# Reading a helix end: a nanobody against an Lrp/AsnC family regulator

Near the end of a helix on this target, a leucine offers a greasy foothold in a neighborhood full of charge. An arginine sits one helical turn or so before it, two glutamates follow it, and the chain then runs through a proline-containing loop into a strand that begins with an aspartate and a tyrosine. A binder here has to satisfy oil and charge within a small area.

The target is an Lrp/AsnC family transcriptional regulator from a Bacillota bacterium, and the binder is a nanobody. Structures and outcomes alike are computer predictions, and no experiment stands behind them.

Target sequence: MGLRAYFLLKVKSETGRDDLRNGVLELEEIPDVDYVEPVAGAFDLVVMTETPSSLEEITAKIAGLPWVDNFTTLRVVDLFDRQTPYPGEGA

Starting nanobody: QVQLVESGGGLVQVGGSLRLSCVVSGSIVDIGYMGWYRQAPGKRREMVADISSSGTTRYAGSVKGRFTISRDNAKKTSYLQMNNVKPEDTGVYYCRLKRLGSYWGQGTQVTVSS

Predicted structure:
Amino acid sequence: MGLRAYFLLKVKSETGRDDLRNGVLELEEIPDVDYVEPVAGAFDLVVMTETPSSLEEITAKIAGLPWVDNFTTLRVVDLFDRQTPYPGEGA
Amino acid sequence: QVQLVESGGGLVQVGGSLRLSCVVSGSIVDIGYMGWYRQAPGKRREMVADISSSGTTRYAGSVKGRFTISRDNAKKTSYLQMNNVKPEDTGVYYCRLKRLGSYWGQGTQVTVSS
């Protein structure tokens, strides 16, 4: 039984575009990270994760990244237990 | 443009072996994190195995000891060696690449028959 969560990251203000790319590559190497989306607006990156039973390890890994300024965690809840239109046909 | 093409799927007897390949092509210099996922009809996609750019591997509990993931960076290819297959291994197997984005292949069918 896995836990899904989104980590909404703000990077440190001195982070250039090449540093952001390296940060995405670093995040992508973490097995529990499903994908990373660079975004515009209140946050810089959206990181979707899935972990076996707890968010503690992935949270600590993200918090330990020196280029991350802060982040907000959104834990996915199972409010309507029917076909969430997941990228469900595998996409 | 990045494309992932799986091959090697097909019919295999219980207890048999099969090797899947995933070739990455397009405008990409090197490959990063790669994985294999599978989906049986009516079920959610599940991770089977993955391998980091440095070669660190991870396996789902249901395949550990039977499946082996590997990579050949020069060929931009990932392999999934499936040994001692079981009926529950039946499904469509998808290759995944994470390299400044997340990319999926179109899948290859594996059917385990008794």

Numbering is sequential along each chain shown, not an antibody scheme. The leucine is the target's Leu25, the glutamates are Glu28 and Glu29, the proline is Pro31, and the strand opens with Asp34 and Tyr35.

In the starting model, the binder's CDR3 does most of the work. Leu100 packs against the target's Arg21, Val24 and Leu25, Arg99 also lies on Leu25, and Arg96 pairs with Asp34. Lys98 reaches the backbone of Glu28, Ile30 and Val33. From CDR1, Tyr33 covers Glu29 and Pro31, while CDR2 supplies Ser53 at Glu29 and Arg58 at Pro31 and Asp32. This nanobody is the first reference.

## Where the helix meets the loop

The first design carried Ser53Gly in CDR2 and Lys98Arg in CDR3, and it was a far poorer predicted binder than the reference. Ser53 had hydrogen-bonded to the target's Glu29 through both its backbone and its side chain, and Lys98 had held the backbone of Glu28, Ile30 and Val33. With both changed, the model found no dependable placement. Glycine has no side chain to replace serine's hydrogen bond, which may have contributed, but the two mutations were not separated. The reference stayed as it was.

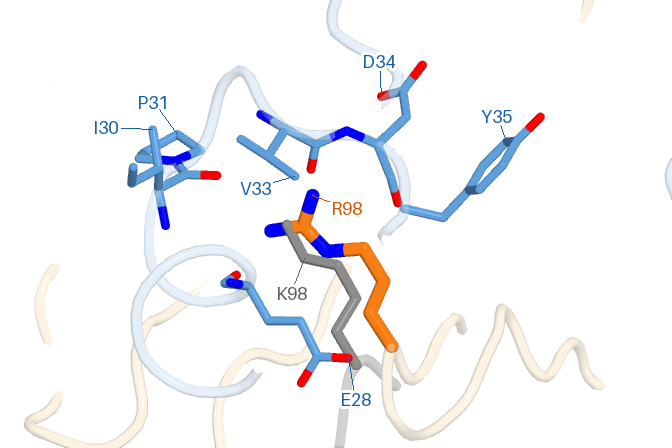
Lys98Arg laid onto the earlier design's pose, with the old side chain in gray, the new one in orange and target residues including Glu28, Ile30 and Val33 in blue. Only one of the repeated predictions is pictured each time, with dashes for its possible hydrogen bonds; the text follows the consensus of the predictions, so the two can differ.

Next came Arg58Phe in CDR2, a better predicted binder than the reference. Arg58 had rested on the target's Pro31 and formed a salt bridge with Asp32. Phe58 gave up that salt bridge and kept the proline contact. Elsewhere, the binder's Arg44 gained contact with Met1, and Arg99 lost a backbone hydrogen bond to Glu28. An aromatic ring is a natural partner for proline, which probably helped. Phe58 was carried forward into the new reference.

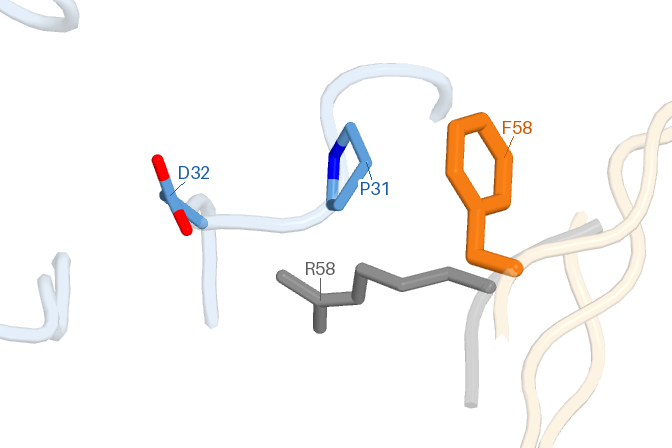
Arg58Phe beside the target's Pro31 and Asp32.

## CDR3 arginines beside Leu25 and Asp34

Tyr33Phe in CDR1 was then paired with Arg99Met in CDR3, and the design was computed to be strongly unfavorable. In the reference, Tyr33 lay against the target's Glu29 and Pro31, and Arg99 against Leu25. The variant had no reliable predicted pose, so its contacts cannot be compared, and the pair alone does not show which mutation mattered. Neither was kept.

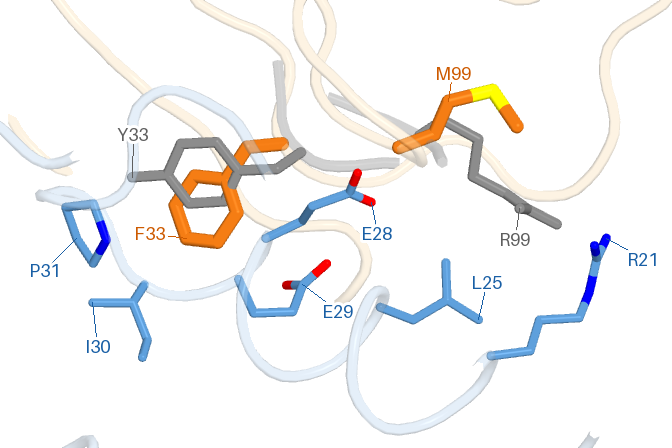
Tyr33Phe and Arg99Met laid onto the earlier design's pose, near the target's Leu25, Glu29 and Pro31.

Arg99Met by itself was also a far poorer predicted binder. This design isolates the mutation: in this reference, it was enough to lose the confident placement. The contacts do not explain why, since methionine is greasy and could plausibly have sat on the target's Leu25 as arginine did. Arg99 remained.

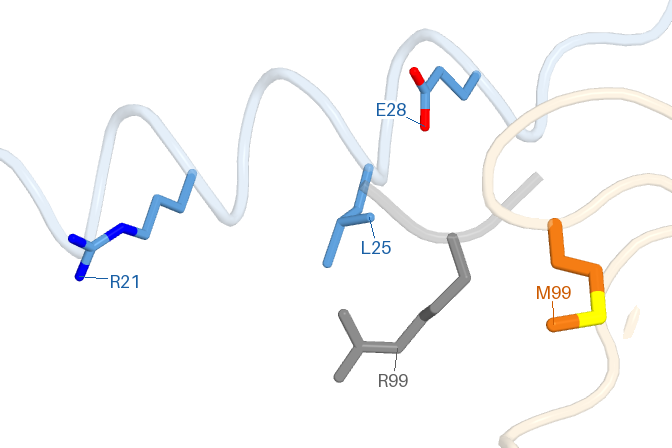
Arg99Met near the target's Arg21, Leu25 and Glu28.

Three CDR3 mutations followed together, Arg96Ser, Arg99Lys and Ser102Leu, and the result was computed to be far less favorable than the reference. Arg96 had contacted the target's Asp34 in three ways: a salt bridge, packing, and a side-chain hydrogen bond to its backbone. Serine carries no charge to pair with that aspartate, a likely weakness. Still, Arg99 had been touching Leu25, Ser102 had sat lightly by Asp34 and Tyr35, and the blame cannot be divided. The reference did not change.

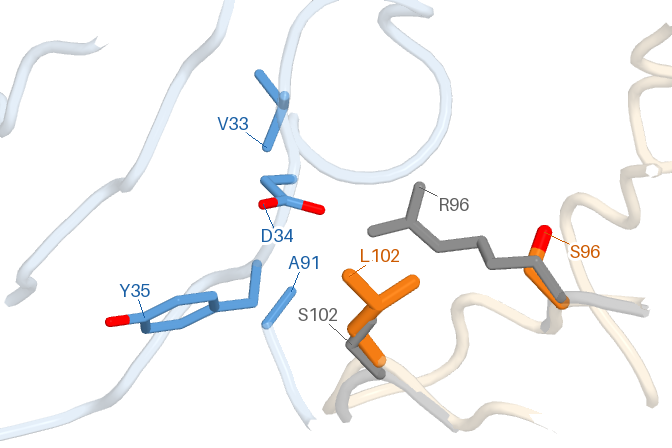
Arg96Ser and Ser102Leu laid onto the earlier design's pose, near the target's Val33, Asp34 and Tyr35.

## CDR1, the CDR3 tip and the strand

Tyr33Phe was tried alone, and the predicted binding was essentially level with the reference. Phe33 kept the contacts Tyr33 had made with the target's Glu29 and Pro31. The two side chains differ only by a hydroxyl, so the ring appears to be the part that counts. With no predicted gain, Tyr33 stayed.

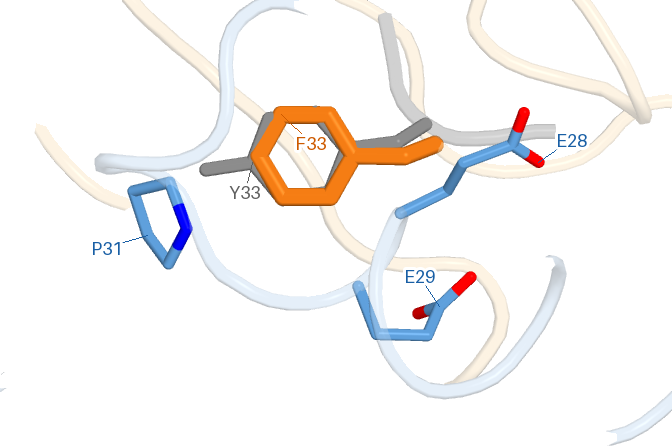
Tyr33Phe against the target's Glu29 and Pro31.

A design with Tyr33Ser, Leu100Gly and Gly101Phe was a much poorer predicted binder. Tyr33 had covered Glu29 and Pro31 on the target. Leu100 had packed on Arg21, Val24 and Leu25 while its backbone, like that of Gly101, hydrogen-bonded to Glu28. No trustworthy pose emerged from the triple change. Removing leucine's greasy side chain probably hurt, though the other two mutations may have too. All three were dropped.

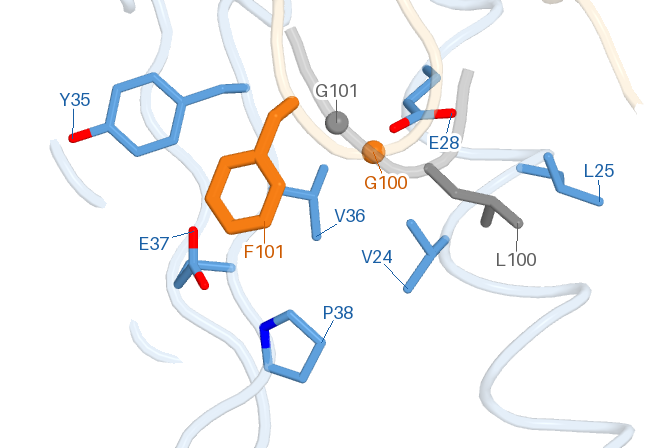
Leu100Gly and Gly101Phe laid onto the earlier design's pose, near the target's Val24, Leu25 and Glu28.

Ser102Leu on its own left the computed outcome about where it was. Ser102 had only grazed the target's Asp34 and Tyr35, whereas Leu102 packed on Tyr35. The binder's Arg45 also gained a salt bridge with Glu89, and Trp104 gained contact with Tyr86. Against that, Arg44 lost Met1, and Arg96 lost its hydrogen bond to the backbone of Asp34. Gains and losses may have canceled out. Ser102 was retained.

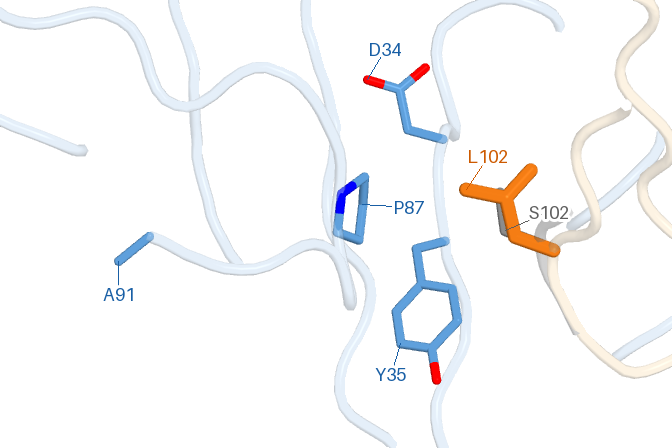
Ser102Leu beside the target's Asp34 and Tyr35.

With Ser52Thr in CDR2, the design was predicted to bind about as well as the reference. Both side chains made only marginal contact with the target's Glu29. Threonine adds one methyl group and keeps the hydroxyl, so a small effect is unsurprising. Ser52 stayed in place.

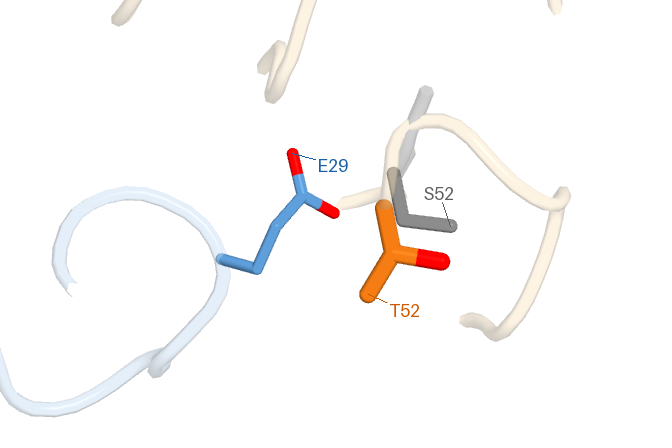
Ser52Thr near the target's Glu29.

## Over Pro31 and Glu28

Ser53Asn and Phe58Ile, both in CDR2, together made a far poorer predicted binder. Ser53 had its paired hydrogen bonds to the target's Glu29, and Phe58 its contact with Pro31. The model no longer settled on a placement. Isoleucine is greasy but lacks an aromatic ring, which may matter against proline, yet the change at Ser53 could equally be responsible. Neither mutation was carried forward.

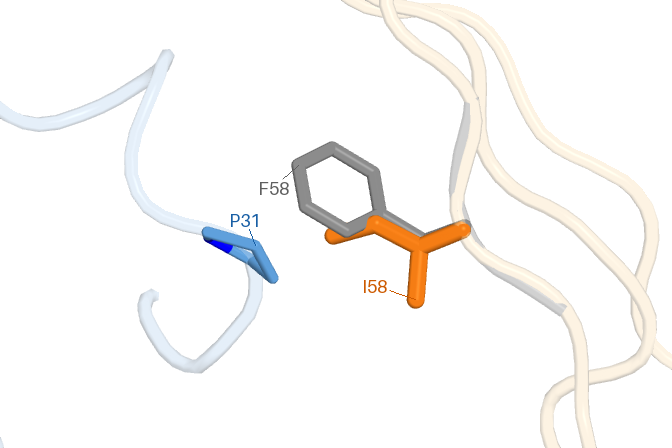
Phe58Ile laid onto the earlier design's pose, beside the target's Pro31.

Arg99Lys plus Gly101Arg was computed to be highly unfavorable. Arg99 had been lying on the target's Leu25, and Gly101 had used its backbone to hydrogen-bond to Glu28. Arginine puts a long side chain where glycine had none, so crowding is a reasonable suspicion. The two mutations came together, however, and the pose was too uncertain to show what happened. The reference was unchanged.

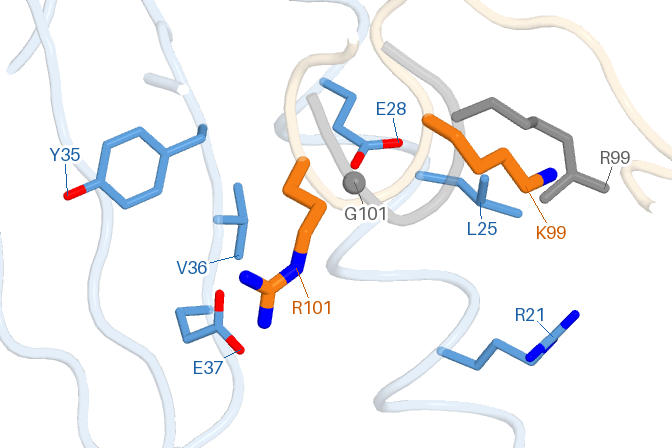
Arg99Lys and Gly101Arg laid onto the earlier design's pose, near the target's Leu25 and Glu28.

The next design joined Arg99Gln to Leu100Gly, and its predicted binding was again far below the reference. Both positions had touched the target's Leu25, and Leu100 had also covered Arg21 and Val24. Glycine leaves that greasy surface without a partner, the likeliest problem, although Arg99Gln cannot be cleared. Both original residues were kept.

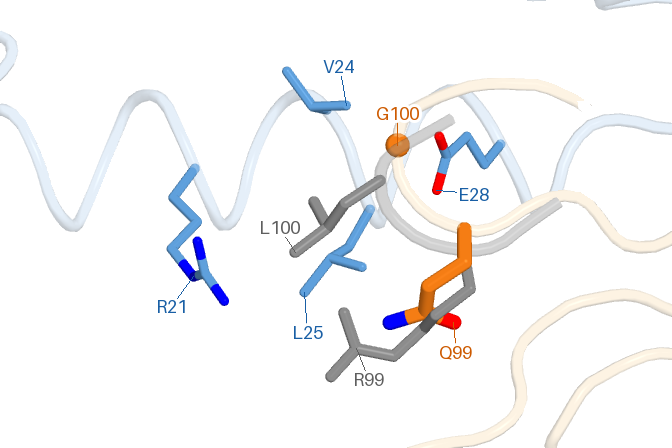
Arg99Gln and Leu100Gly laid onto the earlier design's pose, near the target's Arg21, Val24 and Leu25.

Lys98Arg returned, this time with Ser102Tyr, in a design that was a far poorer predicted binder. Lys98 had been hydrogen-bonding to the backbone of the target's Glu28, Ile30 and Val33, while Ser102 barely met Asp34 and Tyr35. Arginine keeps lysine's positive charge but is bulkier, so charge alone may not be sufficient here. Tyrosine's added size is another possible cause. The reference held.

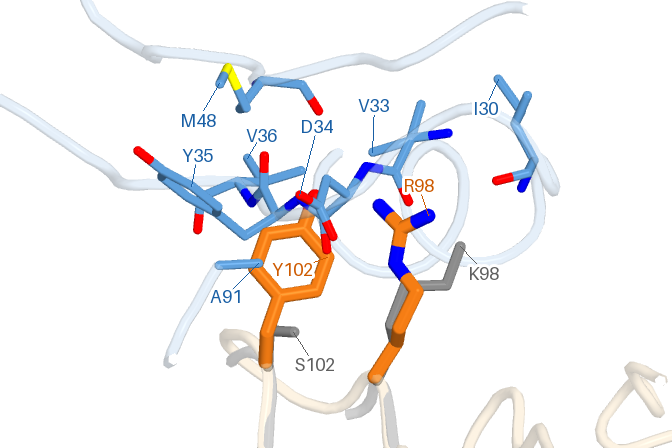
Lys98Arg and Ser102Tyr laid onto the earlier design's pose, near the target's Ile30, Val33, Asp34 and Tyr35.

## Around Glu29, Asp34 and Tyr35

Tyr33Phe and Ser52Thr were then combined, giving a better predicted binder than the reference. Each had been neutral alone. Phe33 still covered the target's Glu29 and Pro31, and Thr52 still made only slight contact with Glu29. The listed contacts therefore do not explain the improvement, which belongs to the pair. Phe33 and Thr52 joined Phe58 in the new reference.

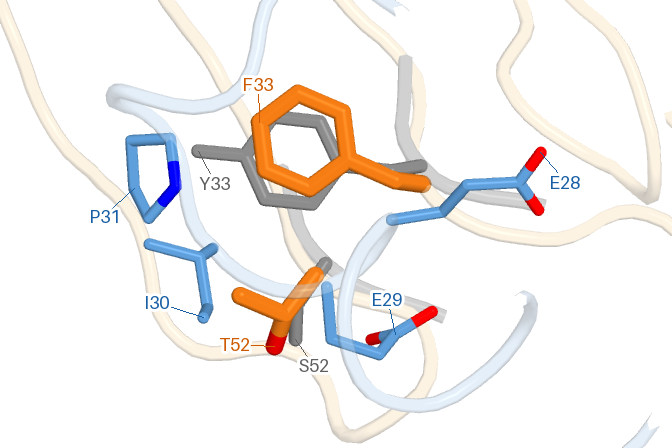
Tyr33Phe and Ser52Thr near the target's Glu29 and Pro31.

Ser53Asn with Arg96Ile was computed to be much less favorable. Ser53 had been bonded to the target's Glu29 and Arg96 to Asp34, and no firm pose survived the double change. Isoleucine cannot form a salt bridge with an aspartate, a plausible part of the loss, but asparagine at position 53 was changed in the same step. Both mutations were set aside.

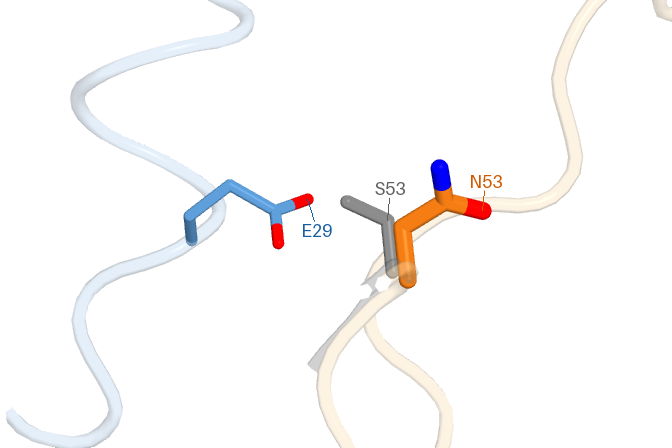
Ser53Asn laid onto the earlier design's pose, beside the target's Glu29.

Asp50Asn, Ser53Arg and Ser102Ala made up the following design, a far poorer predicted binder than the reference. Asp50 had only brushed the target's Pro31 and Ser102 had little contact with Asp34 and Tyr35, while Ser53 held Glu29 by two hydrogen bonds. Arginine could attract a glutamate, but it is far larger than serine and may not fit. That remains a guess among three simultaneous changes, and none was adopted.

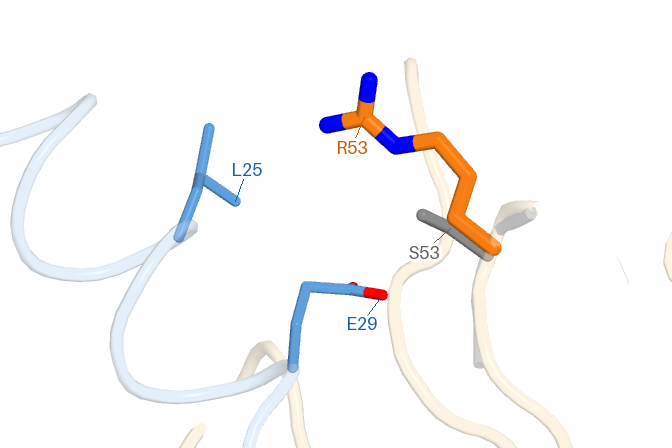
Ser53Arg laid onto the earlier design's pose, near the target's Leu25 and Glu29.

Ser54Asp, Arg99Met and Ser102Leu went in together, and the design was a better predicted binder than the reference. Met99 kept the contact with the target's Leu25 while removing a positive charge that had sat close to Arg21. Leu102 packed on Tyr35, which Ser102 had scarcely touched. Asp54 had no steady contact with the target, and Arg96 lost its packing on Asp34 but kept its salt bridge and hydrogen bond. Easing the repulsion at Arg21 may have helped, but Arg99Met had failed alone in an earlier reference, so its value seems to depend on context. All three mutations were carried forward.

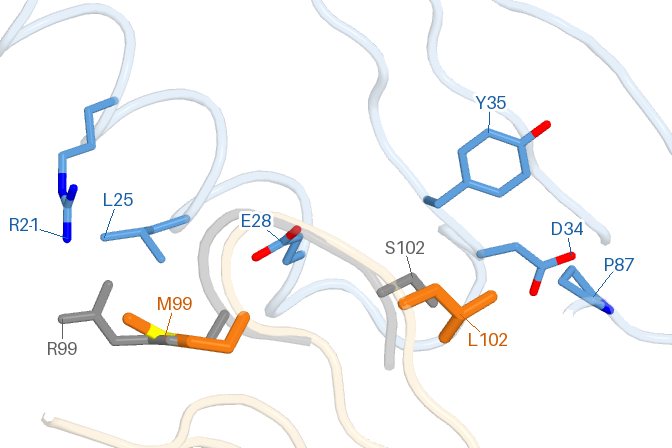
Arg99Met and Ser102Leu near the target's Arg21, Leu25 and Tyr35.

## CDR1 and CDR3 across the loop

Phe33Arg and Lys98Pro produced a far poorer predicted binder. Phe33 had packed on the target's Glu29 and Pro31, and Lys98 had hydrogen-bonded to the backbone of Glu28, Ile30 and Val33. Proline's side chain cannot make such hydrogen bonds, a probable cost, but losing the ring at position 33 could also have mattered. The reference kept Phe33 and Lys98.

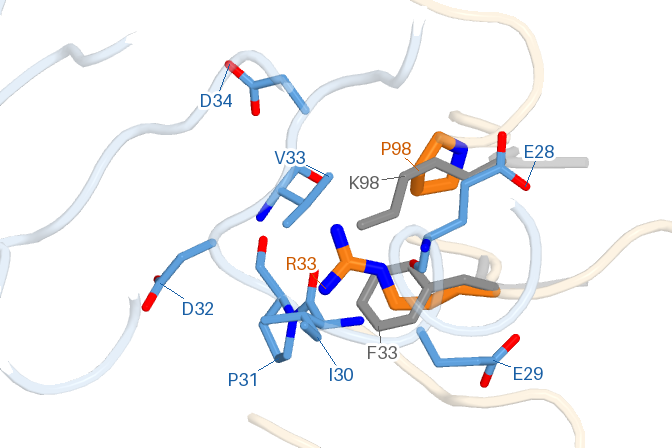
Phe33Arg and Lys98Pro laid onto the earlier design's pose, near the target's Glu28, Glu29, Pro31 and Val33.

Phe33His, Phe58Leu and Arg96Lys were computed to be far less favorable than the reference. The two phenylalanines had shared the target's Pro31, and Arg96 had held Asp34 by a salt bridge and a hydrogen bond to its backbone. Lysine preserves the charge, so charge loss is not the explanation at that position. Leucine does remove an aromatic ring from the proline, one possible reason among three mutations. None was kept.

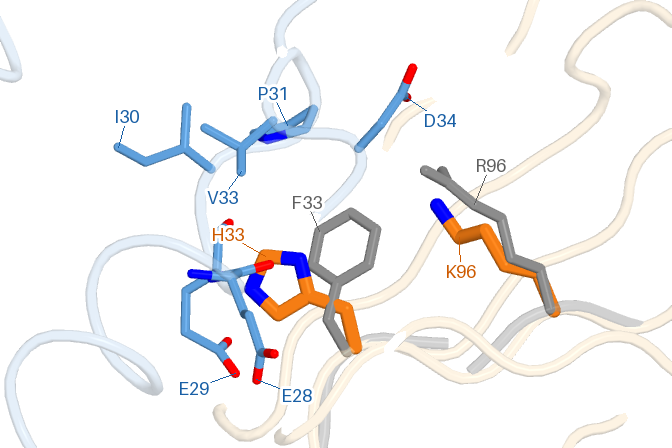
Phe33His and Arg96Lys laid onto the earlier design's pose, near the target's Glu29, Pro31 and Asp34.

## The best design overall

The best design was therefore the one carrying Tyr33Phe, Ser52Thr, Ser54Asp, Arg58Phe, Arg99Met and Ser102Leu. It was a far better predicted binder than the starting nanobody, with a confident modelled interface.

Best nanobody: QVQLVESGGGLVQVGGSLRLSCVVSGSIVDIGFMGWYRQAPGKRREMVADITSDGTTFYAGSVKGRFTISRDNAKKTSYLQMNNVKPEDTGVYYCRLKMLGLYWGQGTQVTVSS

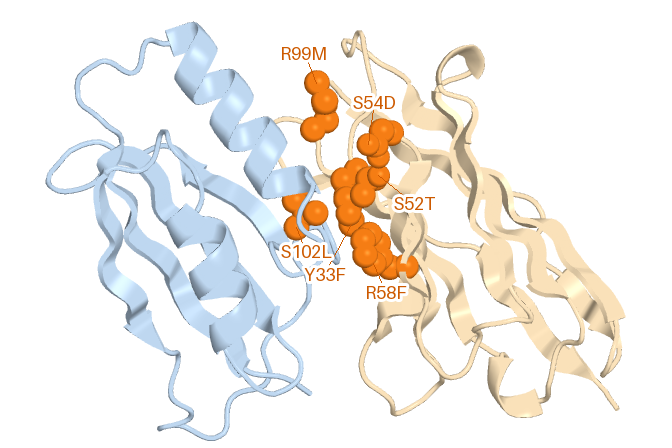
The whole complex, with the target in pale blue, the binder in pale orange and the side chains that differ from the start as orange spheres.

## What this target wants from a binder

The predictions favor aromatic side chains over the target's Pro31. At binder position 33, phenylalanine and tyrosine performed alike when compared directly; serine, arginine and histidine appeared only in failed combinations. At position 58, phenylalanine outperformed arginine, while isoleucine and leucine also failed only alongside other mutations.

Around the helix end, they favor keeping Ser53 for the target's Glu29 and Lys98 for the backbone of Glu28, Ile30 and Val33. Every design that replaced either was far poorer, but neither position was ever tested alone. The same caution applies to Arg96, the partner of Asp34: serine, isoleucine and even lysine all came with companions.

For the greasy surface around Leu25, the favored binder residue is Leu100, with glycine next to it at position 101. Glycine at 100, or a large side chain at 101, is best avoided on this evidence, though again only combinations were tried. Position 99 depends on its surroundings: methionine alone was strongly unfavorable in one reference, yet belonged to an improved trio in another. Leucine at 102 can cover Tyr35, but was neutral alone.

The broader lesson is to match each patch with its own chemistry: rings for the proline, a greasy side chain for the leucine, a positive charge for the aspartate, and small or hydrogen-bonding residues where space is tight. Neutral mutations deserve a second look in combination, as positions 33 and 52 showed, and a failed combination should not be read as a verdict on each of its parts.